Nanobody variants against a phosphatidylinositol kinase from the FCB group

Target sequence: MRQAEIYRNGTLAGVITQYPEKRYEFRYTDEWFQNNALPAISLTLPKTQQVYQSDHLFPFFFNMLSEGVNRQLQARQLRIDEKDYFGLLIATAGADTIGAVTVKPLV

Starting nanobody, numbered sequentially along the chain: QVQLQESGGGLVQPGSSLRLSCAASGFTLNDHLMAWVRQAPGKGPEWVSSIMLKKDIKWYATSVKGRFSISRDNPSKTLYLQMNSLRPEDSAVYYCAREDADDGDDGGEYRGQGTQVTVSS

Every structure and binding effect described here is a computer prediction, with nothing measured.

1. Q: What happens when the starting nanobody takes the replacements Leu33Asn in CDR1 and Ala101Val in CDR3? A: Predicted affinity decreases sharply. Leu33 originally rests against target Pro59 and Asn63, while Ala101 grazes target Phe60, Gly99 and Ala100. The variant cannot be placed reliably on the target, so its contacts offer no explanation and neither replacement can be singled out. The start remains the parent sequence, the best so far, on which each new variant is built.

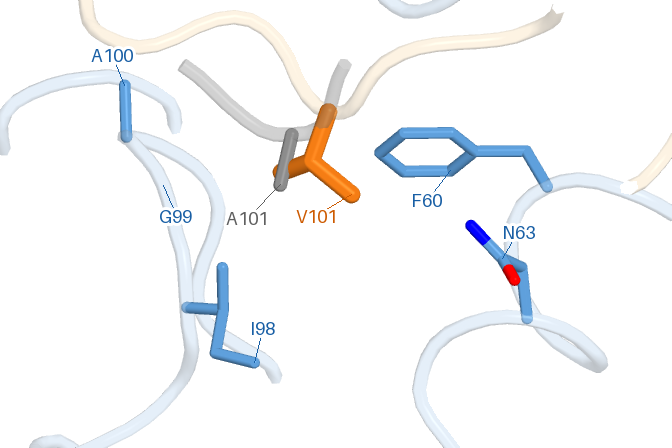
Ala101Val, with the old side chain gray, the new one orange, and target Phe60, Asn63 and Ile98 to Ala100 blue. Dashes in these pictures mark polar contacts in a single prediction; the text counts only contacts that most of the models share.

2. Q: How does Ala101Lys fare on its own? A: Predicted affinity increases, and Lys101 enters the parent sequence. It lies against target Asn63 and hydrogen-bonds to the backbone of target Leu65, while binder Asp102 gains contact with target Ala100. The long, amine-tipped side chain appears to reach a partner that alanine cannot.

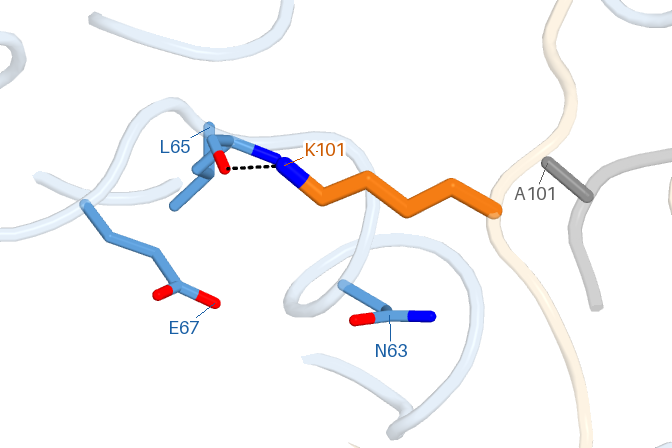
Ala101Lys near target Asn63, Leu65 and Glu67, with the old binder laid onto the new pose.

3. Q: What does Glu109His do in CDR3? A: Predicted affinity is essentially unchanged. Both side chains contact target Leu43, which suggests that the negative charge adds little in this setting. The parent sequence keeps Glu109.

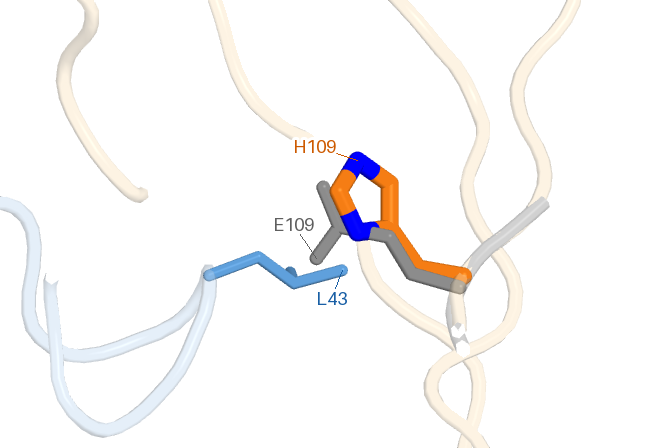
Glu109His beside target Leu43.

4. Q: What is the effect of Glu99Ile, also in CDR3? A: It increases predicted affinity and is carried forward. Glu99 hydrogen-bonds to target Ser42 and the backbone of target Leu43. Ile99 instead packs against target Leu43 and Thr44 and bonds through its own backbone to target Asn63. Binder Glu109 takes over the hydrogen bond to target Ser42, so the interface seems to gain nonpolar packing while keeping that hydroxyl paired.

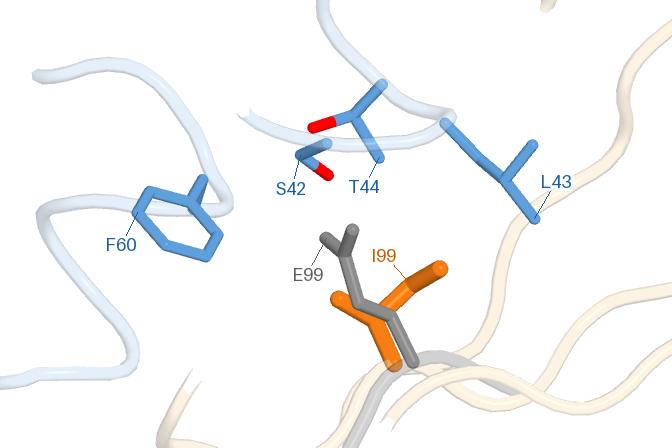
Glu99Ile among target Ser42, Leu43, Thr44 and Phe60.

5. Q: How does CDR1 respond to Leu33Tyr? A: There is a large decrease in predicted affinity, so Leu33 stays. Tyrosine meets the same target residues, Pro59 and Asn63, and binder Trp59 even gains contact with target His56. The contacts do not explain the loss, though the larger, rigid ring may fit poorly.

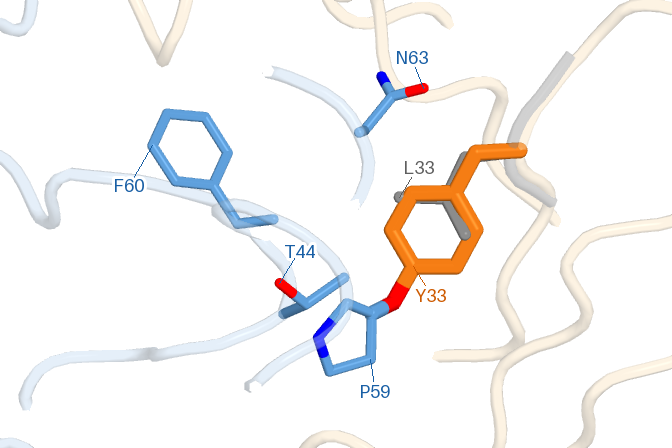
Leu33Tyr with target Thr44, Pro59, Phe60 and Asn63.

6. Q: What follows from Trp59Ser in CDR2? A: Predicted affinity decreases steeply, and Trp59 is retained. Tryptophan covers target Pro59 and Phe62 and hydrogen-bonds to the backbone of target Leu57, whereas serine only brushes the proline. Binder Met52 gains contact with that proline, but framework Pro45 loses its packing with target Thr48, and framework Lys65 its salt bridge to target Asp55. Serine is probably too small to stand in for the broad indole ring.

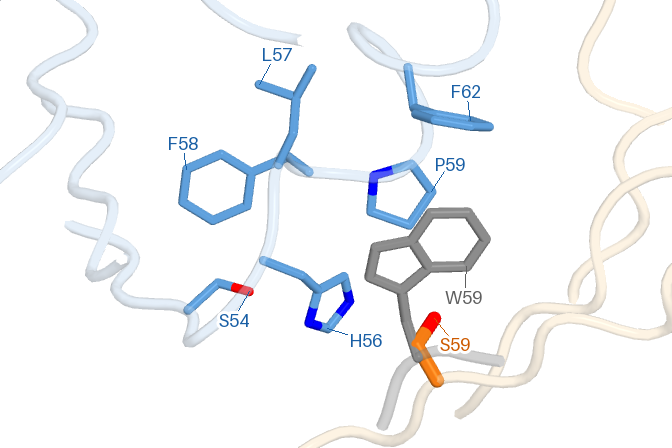
Trp59Ser with target His56 to Pro59 and Phe62.

7. Q: How do Ile99Phe and Asp103Gly perform together in CDR3? A: The pair decreases predicted affinity and is set aside. Phe99 still contacts target Leu43 and Thr44, but the backbone hydrogen bond to target Asn63 passes to binder Asp100. Binder Lys101 trades packing with target Asn63 for a salt bridge to target Glu67, and binder Glu109 loses its bond to target Ser42. Gly103 skims target Phe60, where Asp103 has no stable partner. The bulkier ring may shift the loop, although the flexible glycine could also be responsible.

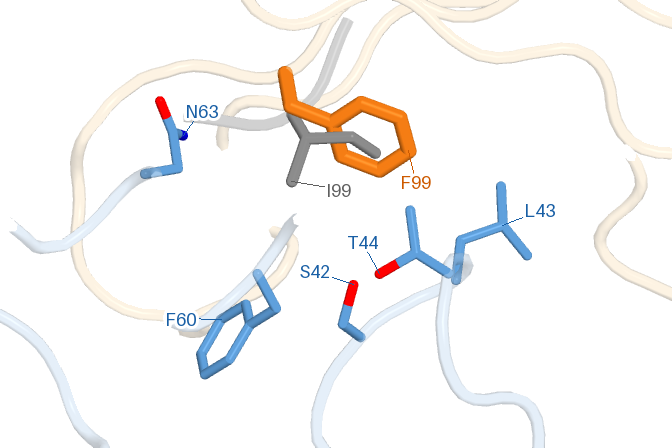
Ile99Phe with target Ser42 to Thr44, Phe60 and Asn63.

8. Q: What does Trp59Val do? A: Predicted affinity decreases, leaving the parent sequence as it is. Valine contacts target His56 and Pro59 but lacks tryptophan's reach to target Phe62 and its bond to the target Leu57 backbone. Binder Lys101 also stops packing against target Asn63. Keeping some nonpolar contact may be why valine costs less than serine.

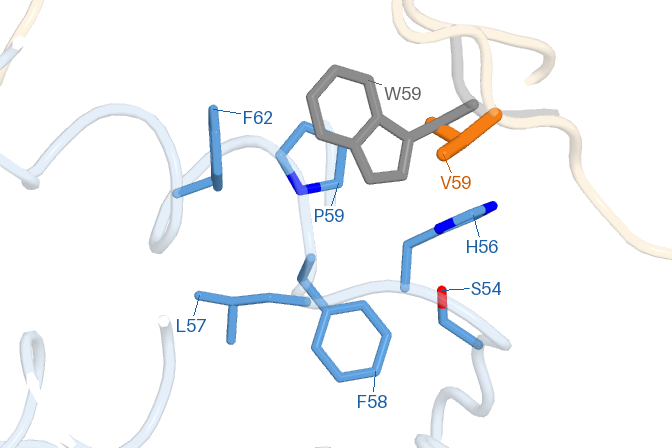
Trp59Val with target His56 to Pro59 and Phe62.

9. Q: What comes of Ser50Thr in CDR2? A: The result is a decrease in predicted affinity, and Ser50 stays. Either residue touches target Pro59, but with threonine, binder Ile99 loses its backbone hydrogen bond to target Asn63. The added methyl group may disturb a close fit.

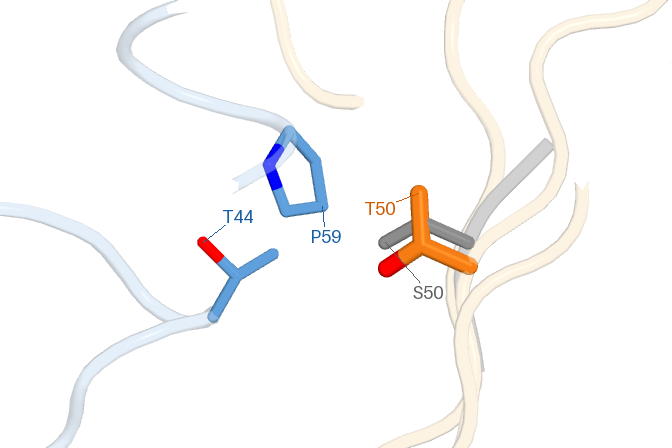
Ser50Thr beside target Thr44 and Pro59.

10. Q: How does Lys55Ile in CDR2 compare with the parent sequence? A: Predicted affinity holds about level, and Lys55 is kept. Lysine touches target Glu67 but sits near the like charge of target Arg71. Isoleucine contacts target Phe62 instead, while binder Lys101 forms a salt bridge with target Glu67 and binder Pro45 loses its packing with target Thr48. These gains and losses may cancel.

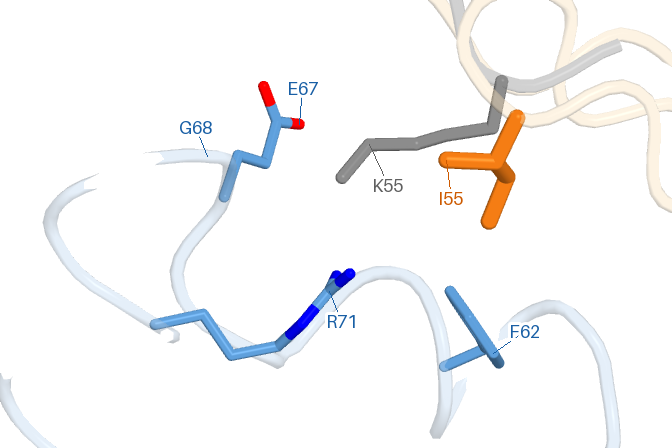
Lys55Ile with target Phe62, Glu67, Gly68 and Arg71.

11. Q: What happens with Leu33Asn alone? A: Predicted affinity decreases greatly, and the variant is dropped. Asparagine hydrogen-bonds to target Asn63 but gives up leucine's packing against that residue and target Pro59. Binder Met52 also loses contact with target Asn63. A polar bond apparently cannot make up for the missing nonpolar fit.

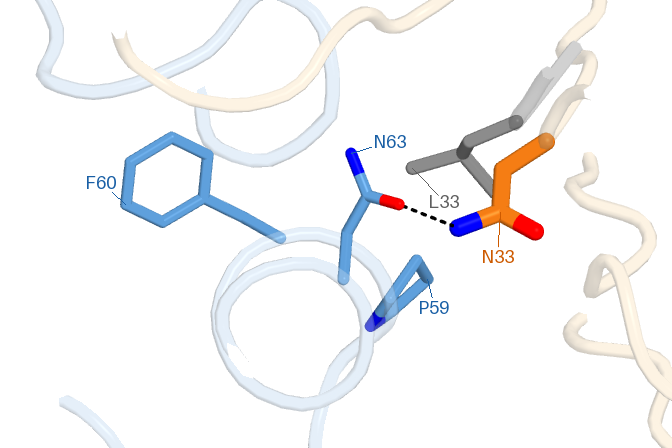
Leu33Asn with target Pro59, Phe60 and Asn63.

12. Q: What is the combined effect of Leu33Ile and Lys101Arg? A: There is little change in predicted affinity, and neither is adopted. Ile33 keeps leucine's target partners, Pro59 and Asn63. Lys101 contacts target Asn63 and Met64 and bonds to the target Leu65 backbone. Arg101 instead contacts target Met64 and Ile98, bonds to that methionine's backbone and forms a salt bridge with target Asp96. The replacements could both be neutral or could offset each other.

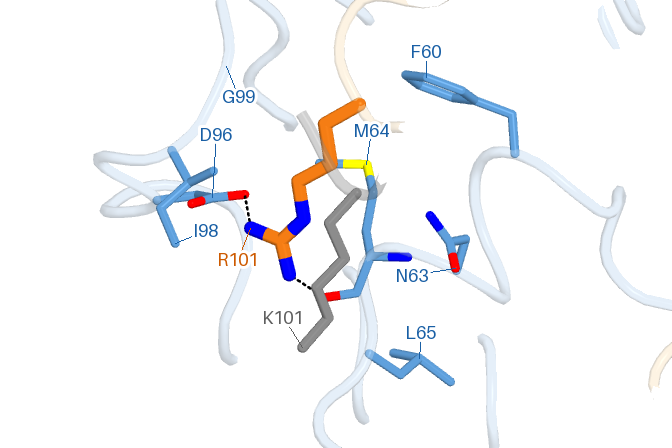
Lys101Arg with target Asn63 to Leu65, Asp96 and Ile98.

13. Q: What does Gly104Thr do in CDR3? A: Predicted affinity stays much the same, so Gly104 remains. Glycine only grazes target Ala100, and threonine finds no lasting partner. This position seems peripheral to the interface.

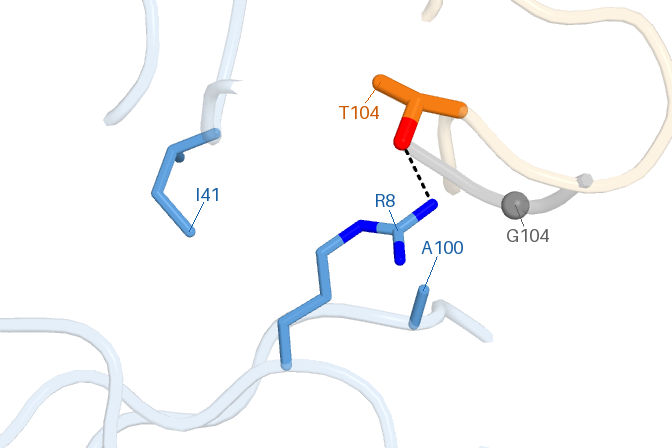
Gly104Thr with target Arg8, Ile41 and Ala100.

14. Q: How does Leu33Ser fare alongside Asp105Glu in CDR3? A: Predicted affinity decreases markedly, and both are discarded. In place of leucine's packing, Ser33 makes only faint contact with target Asn63. Binder Met52 loses that asparagine, and binder Ile57 and Trp59 lose target Phe62 while gaining target His56. Position 105 goes from no stable contact to a glancing one with target Arg8. The other results at position 33 make serine the likelier cause, though this variant does not isolate it.

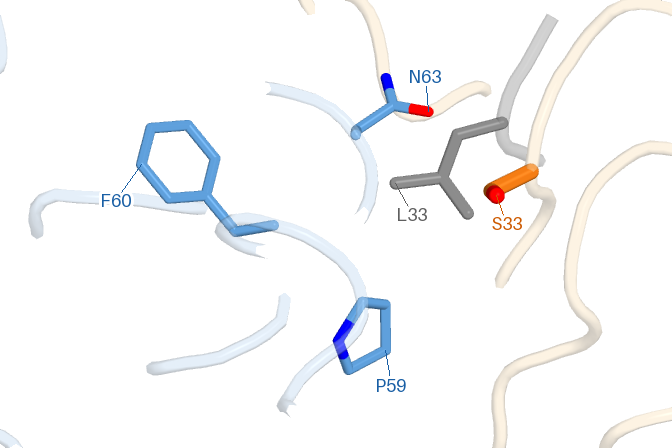
Leu33Ser with target Pro59, Phe60 and Asn63.

15. Q: What does Leu33Ile do by itself? A: It decreases predicted affinity, so Leu33 stays. Isoleucine still meets target Pro59 and Asn63, but binder Met52 and Lys101 both stop packing against that asparagine. Branching closer to the backbone may unsettle the surrounding fit. By comparison, Arg101 probably compensates for this cost in variant 12.

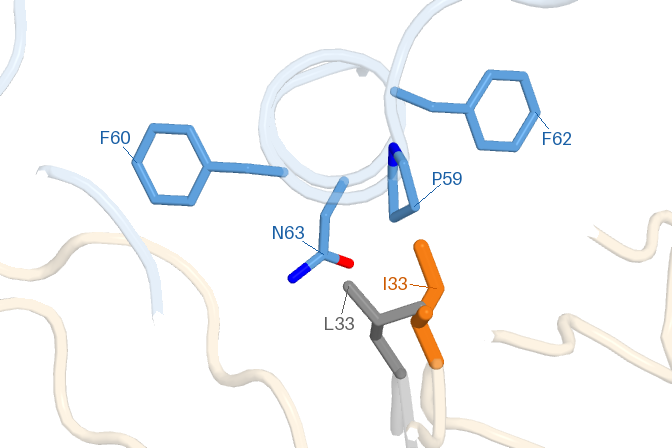
Leu33Ile with target Pro59, Phe60, Phe62 and Asn63.

16. Q: What results from Asp102Glu with Asp103Gly in CDR3? A: Predicted affinity hardly moves, and both aspartates are kept. Glu102 preserves contact with target Gly99 and adds a backbone-to-backbone hydrogen bond with target Val101, while Gly103 makes only light contacts. Losing the packing of binder Pro45 with target Thr48 and the salt bridge from binder Lys65 to target Asp55 may offset these gains.

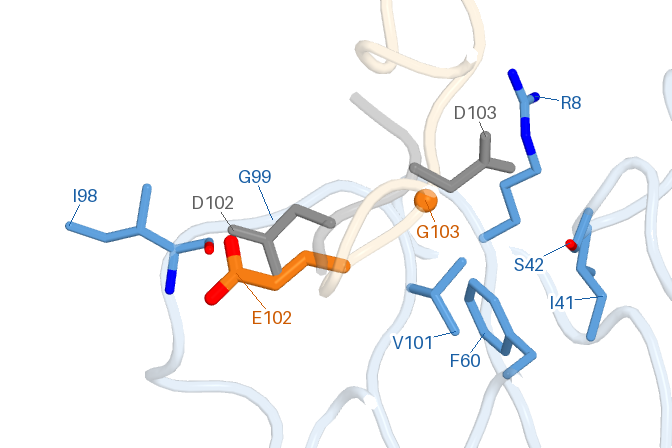
Asp102Glu and Asp103Gly with target Ile41, Phe60, Gly99 and Val101.

17. Q: How do Met52Ser and Ile57Val perform together in CDR2? A: Predicted affinity increases, and both join the parent sequence. Met52 lies against target Phe62 and Asn63, whereas Ser52 only brushes the phenylalanine. Val57 keeps isoleucine's contact with target Phe62 and adds target His56. Binder Trp59 gains target His56 and Phe58, binder Leu53 meets target Glu67, and binder Lys55 is no longer close to target Arg71. The smaller side chains may let the loop settle more snugly, but the credit belongs to the pair.

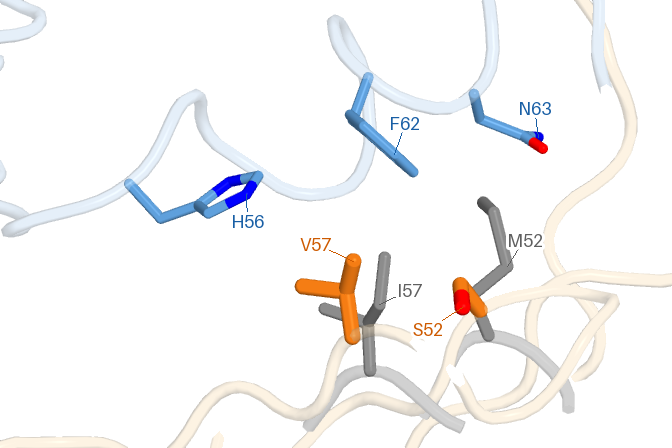
Met52Ser and Ile57Val with target His56, Phe62 and Asn63.

18. Q: What happens when Ser50Leu is combined with Asp102Ile? A: Predicted affinity decreases sharply, and neither is kept. In the parent sequence, Ser50 touches target Pro59, while Asp102 now contacts target Phe60, Gly99, Ala100 and Val101 and hydrogen-bonds to the backbones of the last two. The variant yields no dependable model of the complex. Crowding at position 50 and lost hydrogen bonds at position 102 are both plausible but unconfirmed.

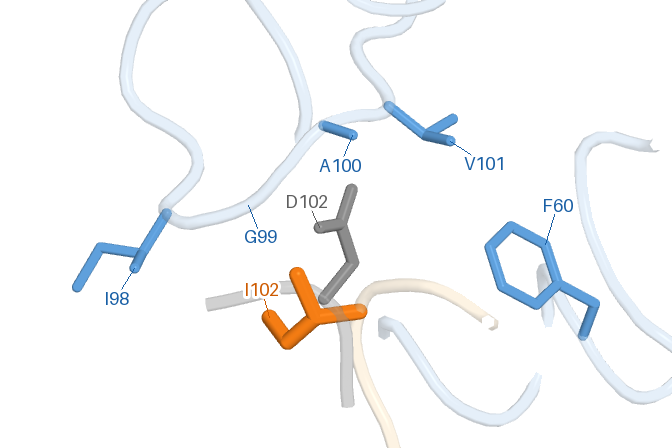
Asp102Ile with target Phe60 and Ile98 to Val101.

Variant 17 is the best overall. It carries Met52Ser, Ile57Val, Glu99Ile and Ala101Lys, with a confidently modelled interface and a large increase in predicted affinity over the start.

Final sequence: QVQLQESGGGLVQPGSSLRLSCAASGFTLNDHLMAWVRQAPGKGPEWVSSISLKKDVKWYATSVKGRFSISRDNPSKTLYLQMNSLRPEDSAVYYCARIDKDDGDDGGEYRGQGTQVTVSS

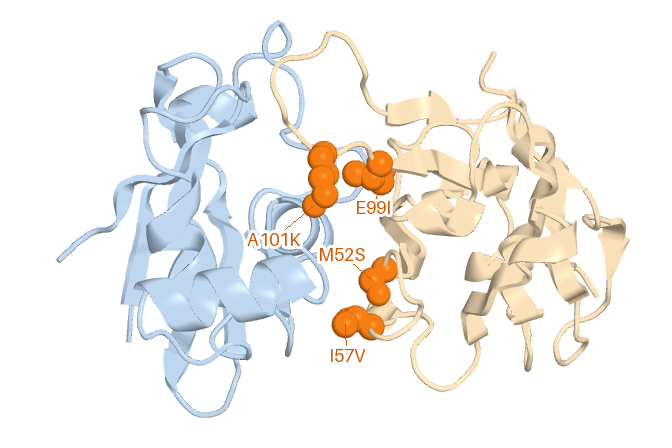
The final complex, with the target pale blue, the binder pale orange and the side chains that differ from the start as orange spheres.

The predictions favor a binder that fits closely around target Pro59, Phe62 and Asn63. Binder positions 33 and 59 appear to carry much of this interface: leucine at 33 supplies a specific nonpolar shape, and tryptophan at 59 combines broad packing with a hydrogen bond to the target backbone. Around them, the models prefer compact side chains, with serine at 50 and the pairing of Ser52 with Val57.

In CDR3, they favor an aliphatic Ile99 against target Leu43 and Thr44, and a long, basic residue at 101 that reaches the target backbone. Binder Asp102, Glu109 and Lys65 add polar contacts, though none is shown to be essential, and the replacements tried at 55, 104 and 109 make little difference. The predictions argue against polar, aromatic or beta-branched residues at 33, smaller residues at 59 and extra bulk at 50. Phe99 and Ile102 also warrant caution, although each appears only alongside another replacement.